Client: A phenylalanine sits on a strand at this site, near a glycine-rich loop of the target, a pilus assembly protein from Moraxellaceae. The binder is a nanobody, and both chains are numbered sequentially.

Target: MQPPRPGGIINFPIREISNLQSCYMPFVLGGGLFIPSNRPVVLGDDVFVVTSLPESSERIPLTGKVIWISHRASGTRPAGFAIQLLGEEGIKFKNAAEKLLVGKLSSANPTFTL

Starting design: QVKLEESGGGLVQAGGSLRLSCAASERLDSSYARAWFRQAPGAEREFVAVILLSDDETYYADSVKGRFTISRDNAKVTVYLQMNNLKREDTAVYFCAVIRNEKYRSRGERSFYWGQGTQVTVSS

Computed backbone of the complex, before any changes:
């Protein structure tokens, strides 16, 4: 029998552009976000995230669906899970994130995904 | 398992107001959040508003900020959505939801529990 599974409401402020670059996933349809976490999650679960973007104190509500799980830290990459962003709030977040990351999404800098 | 019942939907003229209610089948402690989502025909279900039961902090979709207010009645396990200055774009089925804080989630329980929905139609 496994212990109760964490999930539900996630508070995930993104304070620096380098942190956004590490966790934002432009190749996911609608945008994706990797959340470092030791919490067990299940693929396909809905999650609700309150986040913020660098250089803004605005709290942004997002709905997402778990699409990938990294159970174990590997090198400098933490354990966690990725969500596909959903709905109009997801699209607005994607657009704002990509504006902040202009010129950085294809760089050689490592990200937390895969 | 929590059951949710929405009420208060209907037909209203643009510029008008409507108040939705959502009763939960059991009392919900501070480990939960209560939320409203909506789904227009042919569209994805989208977030509208949420209230965190831990501290009553609220968040709104940009499209409804300043017009909609989420609130709750602790004594009756009910959450409300006051909708003012309604627009045709607000026409949708409105769903209430309960979102579990995982600290208290039991094995096999889902993160979201959904109501059946109530129709809101905004006419010109």
């Amino acid at each position: 029998m496994q212990p109760p599974r964490p999930g539900g409401i996630i508070n995930f402020p993104i304070r620096e552009i380098s942190n956004l670059q590490s966790c934002y996933m432009p190749f996911v349809l609608g945008g994706g976000l990797f959340i470092p976490s030791n919490r067990p999650v299940v693929l396909g679960d809905d999650v609700f995230v309150v986040t913020s973007l660098p250089e803004s104190s605005e709290r942004i509500p997002l709905t997402g669906k778990v699409i990938w799980i990294s159970h174990r830290a590997s090198g400098t990459r933490p354990a966690g899970f990725a969500i596909q962003l959903l709905g109009e709030e997801g699209i607005k977040f994607k657009n704002a994130a990509e504006k902040l990351l202009v010129g950085k999404l294809s760089s050689a800098n490592p990200t937390f995904t895969l | 398992q929590v059951k949710l019942e929405e009420s208060g939907g209907g037909l209203v003229q643009a510029g008008g107001s409507l108040r939705l209610s959502c009763a939960a089948s059991e009392r919900l402690d501070s480990s939960y959040a209560r939320a409203w989502f909506r789904q227009a025909p042919g569209a994805e279900r989208e977030f509208v508003a949420v209230i965190l039961l831990s501290d009553d902090e609220t968040y709104y979709a940009d499209s409804v900020k300043g017009r909609f207010t989420i609130s709750r009645d602790n004594a009756k396990v009910t959450v409300y959505l006051q909708m003012n200055n309604l627009k045709r774009e607000d026409t949708a089925v409105y769903f209430c939801a309960v979102i579990r804080n995982e600290k208290y989630r039991s094995r096999g329980e889902r993160s979201f529990y959904w109501g059946q929905g109530t129709q809101v139609t905004v006419s010109s």

How do they fit together?

Consultant: That phenylalanine, the target's Phe48, lies against the binder's Phe47, Val50, Ile99 and Phe112. Next door, the target's loop residue Ile9 meets the binder's Ala33, Leu52 and Ile99. Every structure and effect here is computed by comparing predicted interfaces, and none is measured.

Client: Could Y32E/Y59R cost the binder some of its grip?

Consultant: Yes, the predicted grip loosens sharply, and no reliable pose remains. The binder's Tyr32 has no stable contact, but its Tyr59, in CDR2, rests on the target's Val50, Arg59 and Pro61. Arginine there would trade a flat ring for a positive charge beside another, a plausible cause, though both replacements arrive together.

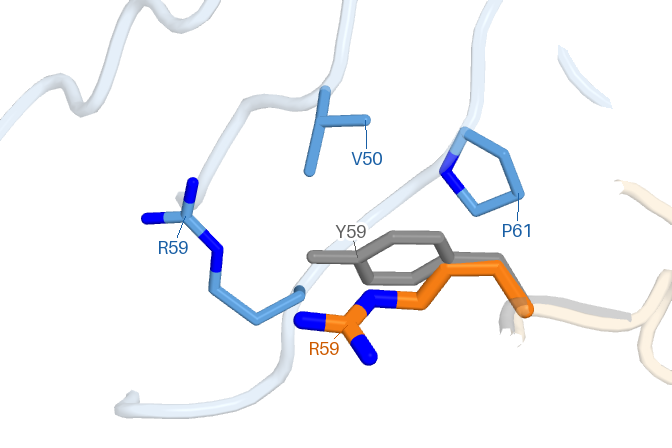
Y59R overlaid on the earlier pose near target Val50, Arg59 and Pro61, with the old side chain gray, the new one orange and target residues blue. In every panel, a dashed line is a polar contact in that particular model; only those that persist from model to model count as bonds in the text.

Client: Classify the effect of I99Y/R100K on binding.

Consultant: Greatly decreased in the prediction, with no trustworthy placement. In CDR3, the binder's Ile99 bridges the target's Ile9 and Phe48, while its Arg100 only grazes target Gly8. Lysine keeps the charge, so I suspect tyrosine fits that hydrophobic space poorly.

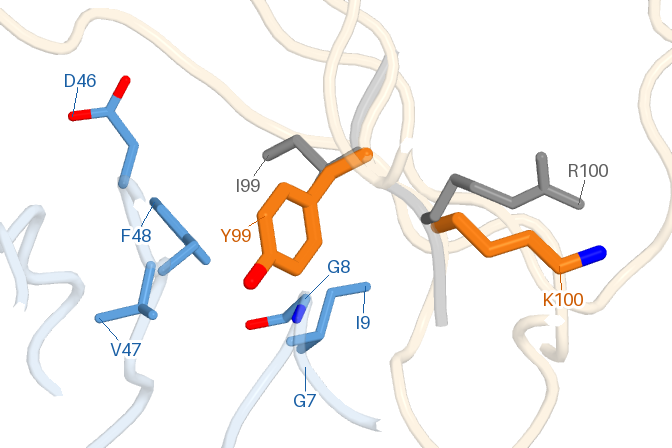
I99Y/R100K overlaid on the earlier pose near target Gly8, Ile9 and Phe48.

Client: Is R105D deleterious to binding?

Consultant: Yes, it is predicted to be deleterious, and the pose becomes uncertain. The binder's Arg105, in CDR3, brushes the target's Asp45. Reversing the charge might bring repulsion in this design, but so faint a contact is thin evidence.

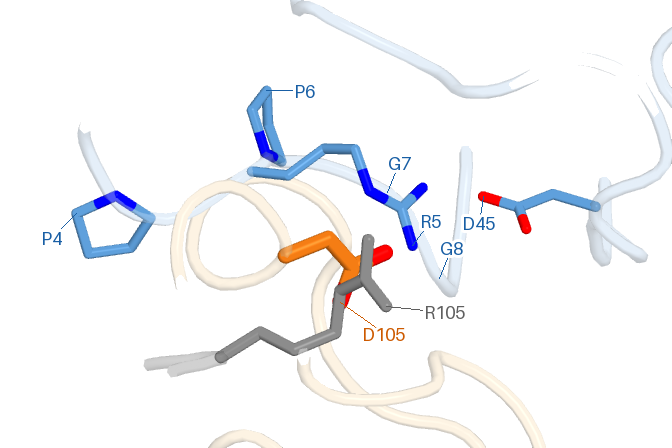
R105D overlaid on the earlier pose near target Arg5, Pro6 and Asp45.

Client: Is F112R a favourable change?

Consultant: No, it is modelled as highly unfavourable. The binder's Phe112, late in CDR3, covers the target's Asp46, Val47 and Phe48, whereas the arginine variant finds no dependable position. Even with an aspartate nearby, this strand seems to suit an aromatic ring better than a charge.

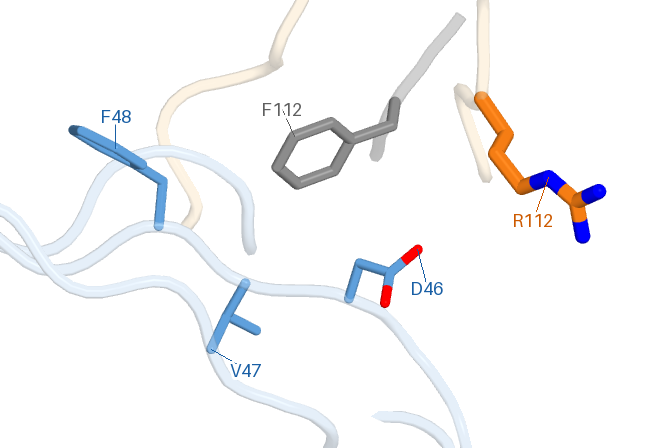
F112R overlaid on the earlier pose against target Asp46, Val47 and Phe48.

Client: Does the binder bind better with N101S?

Consultant: Yes, predicted binding is better, and this becomes the working design. The binder's Asn101, in CDR3, hardly reaches the target's Gly7. Serine hydrogen-bonds to that glycine's backbone and nestles against target Gly8, pairing with it backbone to backbone. Glycines leave their main chain exposed, which probably rewards a small polar partner. The binder's Glu57 and Arg110 also gain salt bridges to the target's Arg5 and Asp45, respectively.

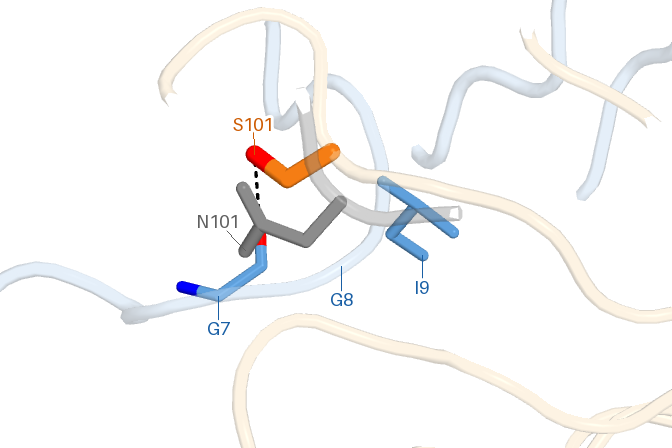
N101S beside target Gly7, Gly8 and Ile9.

Client: If K103Y/R110S were the only difference from the working design, would binding remain the same?

Consultant: No, it is expected to decrease. In CDR3, the binder's Lys103 has a backbone hydrogen bond to target Arg39, while tyrosine leans on target Arg5 instead. Serine at binder position 110 gives up the salt bridge to target Asp45. The binder's Ser111 also loses its bonds to that aspartate, and its Glu57 parts from target Arg5. New packing elsewhere apparently fails to compensate.

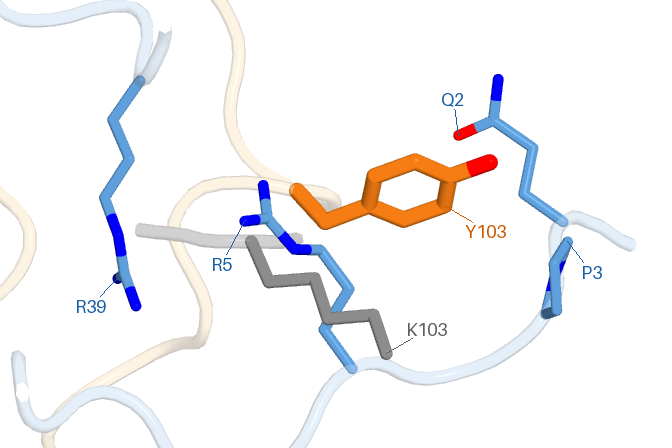
K103Y near target Pro3, Arg5 and Arg39.

Client: Could L52F/D55I weaken the binder's hold?

Consultant: Yes, the computed hold weakens greatly, leaving no credible pose. In CDR2, the binder's Leu52 sits against target Ile9, and its Asp55 skims target Arg5. A larger ring may crowd the isoleucine, or losing the acid near the arginine may matter; this round cannot separate them.

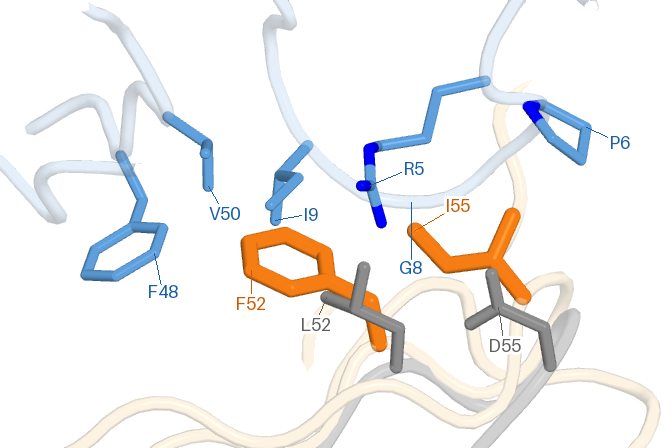
L52F/D55I overlaid on the earlier pose near target Arg5, Ile9 and Phe48.

Client: How would you classify binding with S111P/F112A?

Consultant: Predicted to be much decreased, with the placement unresolved. The binder's Ser111 hydrogen-bonds to target Asp45 and the backbone of target Asp46. Proline has neither a hydroxyl nor a backbone NH to offer, and alanine at binder position 112 removes the ring covering the target's strand. Either loss could be responsible.

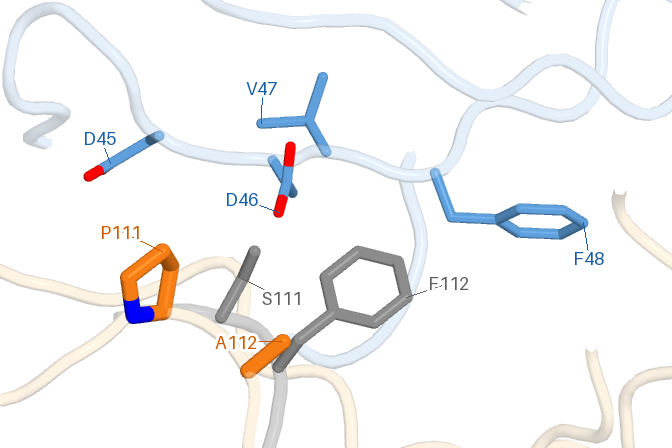
S111P/F112A beside target Asp45, Asp46, Val47 and Phe48.

Client: Is Y32S/A33H harmful?

Consultant: Yes, it is predicted to be very harmful, and no convincing pose emerges. In CDR1, the binder's Tyr32 lightly touches target Gly8, and its Ala33 grazes target Gly8 and Ile9. Histidine may lack room there, or the tyrosine may support the binder's own loops. These slight contacts don't settle it.

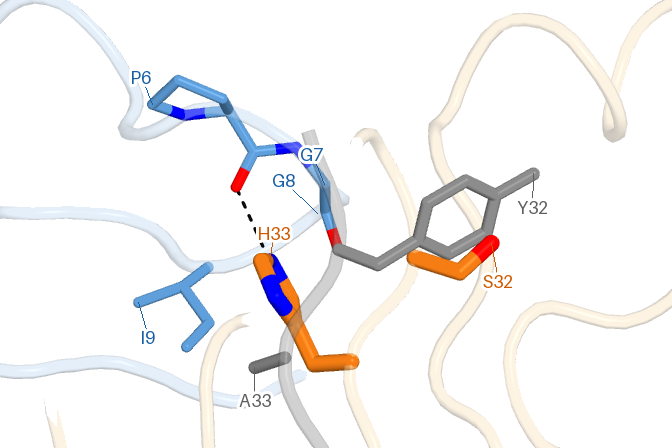
Y32S/A33H near target Gly7, Gly8 and Ile9.

Client: Could you say whether E57K/R105Q is favourable?

Consultant: The prediction is strongly unfavourable, with no secure placement. The binder's Glu57, in CDR2, forms a salt bridge with target Arg5, while its Arg105 now only brushes target Pro40 and Val41. Lysine would turn attraction into repulsion, making it the likelier culprit, though it isn't tried alone.

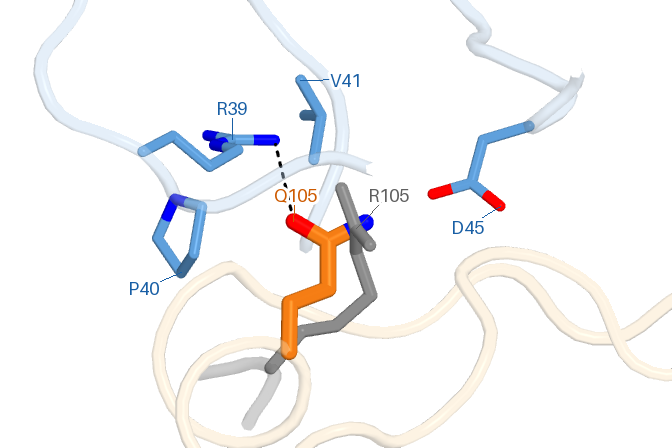
R105Q near target Arg39, Pro40, Val41 and Asp45.

Client: Is binding better with Y32I/S111Y?

Consultant: No, it is modelled as far worse, and the pose is again unreliable. The binder's Tyr32 has only its light touch on target Gly8. At binder position 111, tyrosine carries its hydroxyl much farther out than serine, probably too far to keep the side-chain bonding around target Asp45 and Asp46. The isoleucine could contribute too.

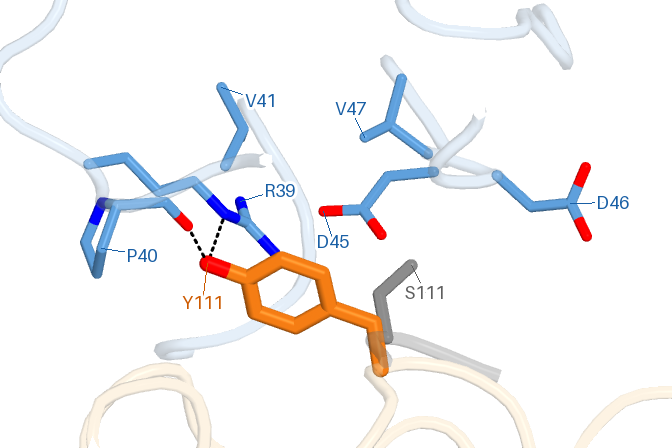
S111Y near target Asp45, Asp46 and Val47.

Client: Would binding stay the same with only I99H/R100E changed?

Consultant: No, predicted binding falls steeply, without a well-defined pose. The binder's Ile99 rests on target Phe48, and its Arg100 remains at the fringe of target Gly8. Like tyrosine earlier, histidine puts a ring with a polar group where an aliphatic side chain fits. However, binder position 100 changes both times, so the blame stays shared.

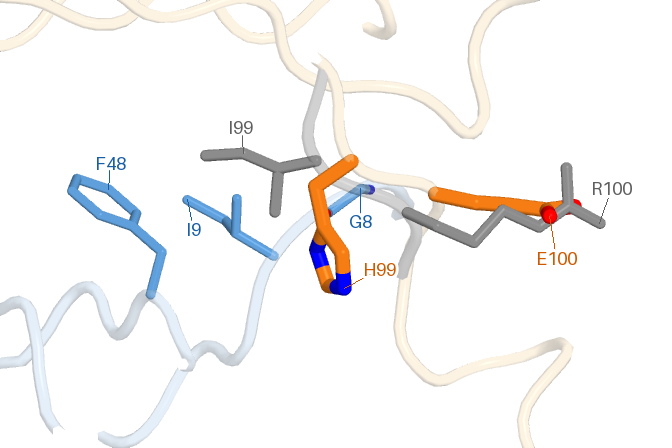
I99H/R100E overlaid on the earlier pose near target Gly8, Ile9 and Phe48.

Client: Could S101D/S111A cost some grip?

Consultant: Yes, the modelled grip loosens and the binder shifts. Aspartate at binder position 101 loses serine's bonds to target Gly7 and Gly8, merely grazing target Ile9. Alanine at binder position 111 leaves target Asp45 and Asp46 for target Gly7. The binder's Ala33, Ile99 and Arg100 gain contact with target Ile9, but its Leu52 loses it and its Glu57 separates from target Arg5. The serines plausibly help keep the binder aligned.

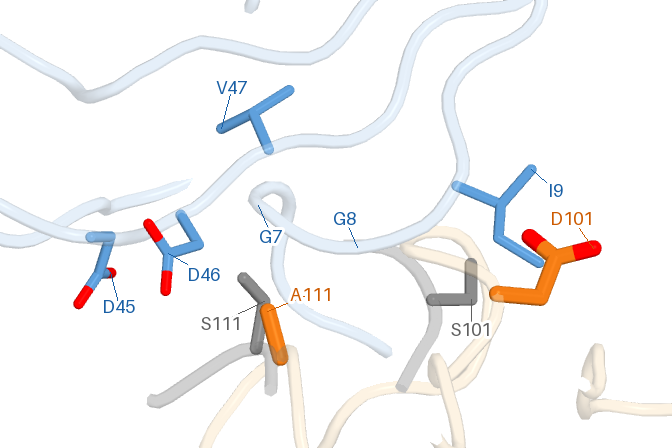
S101D/S111A with target Gly7, Gly8, Ile9, Asp45 and Asp46.

Client: Classify S101F: is binding increased, decreased or unchanged?

Consultant: Heavily decreased, by prediction, with no reliable fit. The binder's Ser101 lies close against target Gly7 and Gly8, and phenylalanine adds bulk while removing the hydroxyl. Alongside asparagine and aspartate, this suggests that the position favours something small and polar.

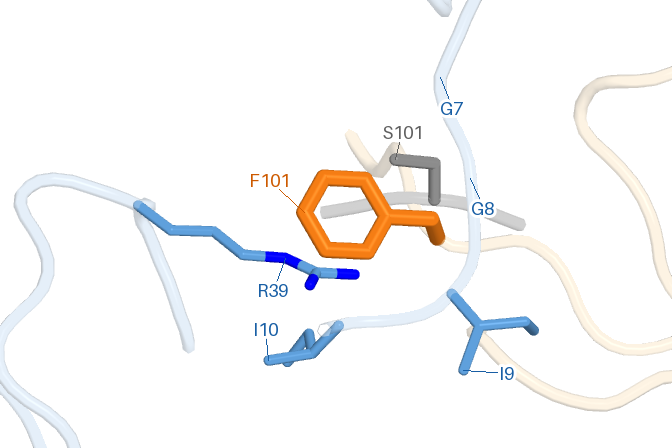
S101F near target Gly7, Gly8, Ile9 and Ile10.

Client: Is R34M/E102P deleterious?

Consultant: No, it is predicted to be advantageous, and both replacements join the working design. Binder position 34, in CDR1, has no lasting target contact with either residue. In CDR3, the binder's Glu102 only skims target Ile10, Arg39 and Phe81, whereas proline settles against target Ile10 and Val41. The binder's Ser101 also gains contact with target Ile9. Proline's nonpolar ring probably suits this patch, although methionine could help indirectly.

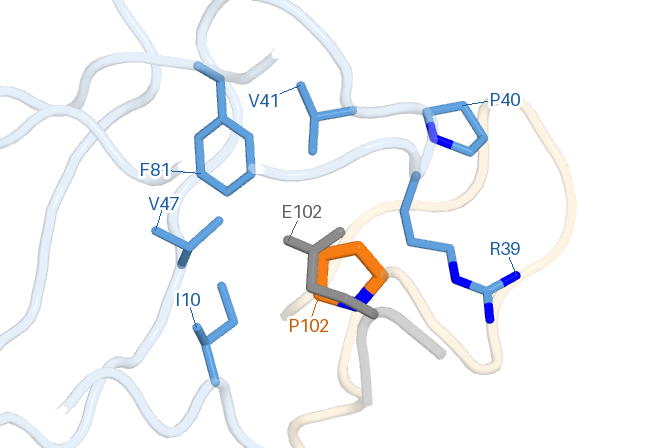
E102P near target Ile10, Arg39, Val41 and Phe81.

Client: Is K103S/Y104P favourable for binding?

Consultant: Yes, the prediction is favourable, so both carry forward. The binder's Lys103 by now only brushes target Arg39, and its Tyr104 rests on target Gly7; the new serine and proline just graze target Pro40. Around them, the binder's Ala33 gains target Ile9, its Ser101 moves its packing from target Gly8 and Ile9 to Ile10 and Arg39, and its Pro102 leaves target Ile10. The benefit may come from reshaping CDR3, since the new side chains touch so little.

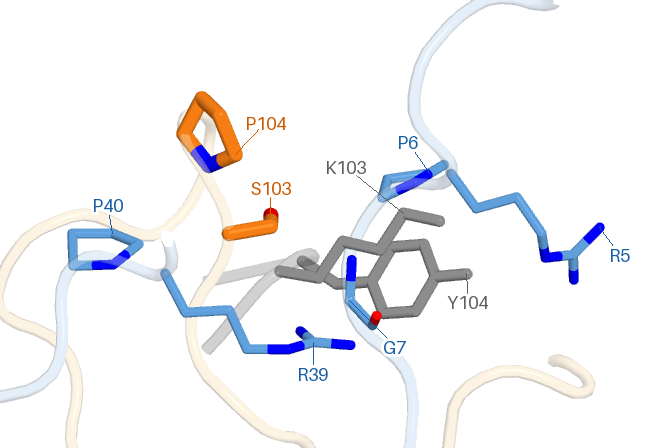
K103S/Y104P near target Gly7, Arg39 and Pro40.

Client: Does this working design bind better with R105D?

Consultant: No, predicted binding is about the same, so the binder keeps Arg105. Neither arginine nor aspartate holds a steady target contact here. The same replacement is harmful in the starting design, which suggests that its effect depends on how the surrounding loop sits.

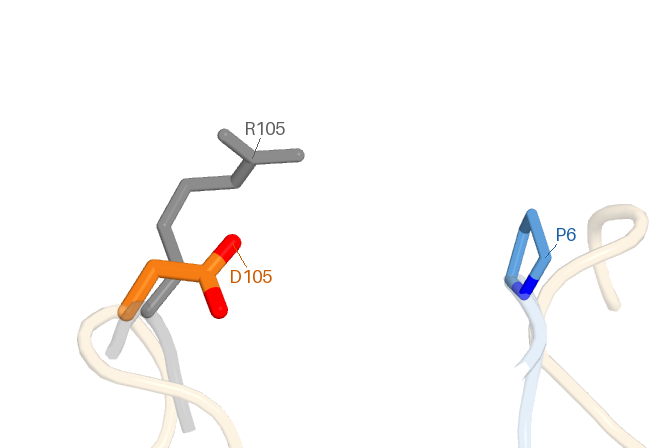
R105D near target Pro6.

Client: If P102S were the only difference, would binding remain the same?

Consultant: No, it is expected to decrease greatly. The binder's Pro102 lies against target Pro40 and Val41, and its backbone hydrogen-bonds to target Arg39. Serine only rests against that arginine. The binder's Ser101 also loses its packing on target Ile10 and Arg39, and its Arg107 leaves target Pro40. This single replacement isolates proline's value, which likely combines nonpolar contact with a stiffer loop.

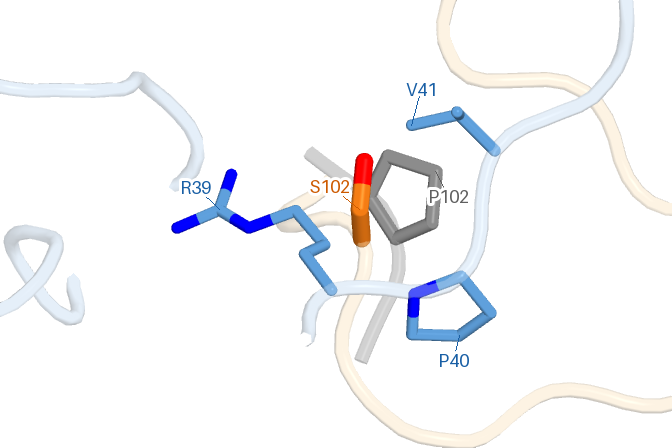
P102S beside target Arg39, Pro40 and Val41.

Client: Which design comes out best overall?

Consultant: The one carrying R34M/N101S/E102P/K103S/Y104P. It is predicted to bind far better than the start, with a confidently modelled interface.

Final design: QVKLEESGGGLVQAGGSLRLSCAASERLDSSYAMAWFRQAPGAEREFVAVILLSDDETYYADSVKGRFTISRDNAKVTVYLQMNNLKREDTAVYFCAVIRSPSPRSRGERSFYWGQGTQVTVSS

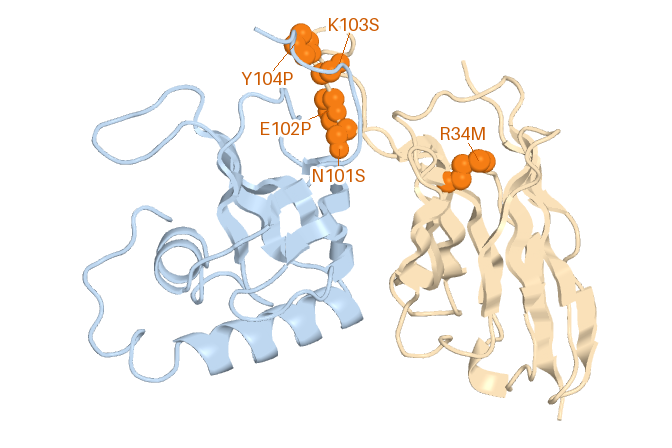
The whole final complex, with the target pale blue, the binder pale orange and the side chains that differ from the start as orange spheres.

Client: What does this target want from a binder?

Consultant: The predictions favour a hydrophobic centre over the target's Phe48 and Ile9, supplied by the binder's Ala33, Phe47, Val50, Leu52, Ile99 and Phe112. Beside it, the binder's Tyr59 lays a ring across target Val50, Arg59 and Pro61. In CDR3, they favour a small polar residue at position 101, against the backbone near target Gly8, and proline at 102, against target Pro40 and Val41. Around the rim, charges pair up: binder Glu57 with target Arg59 in the final model, binder Asp62 with target Lys92, and binder Arg110 with target Asp45.

Single replacements argue against a bulky ring at binder position 101, serine at 102 and arginine at 112. Paired replacements suggest, less firmly, avoiding larger rings at binder positions 33, 52 and 99, positive charges at 57 and 59, and the loss of the binder's Tyr32, Arg110 or Ser111.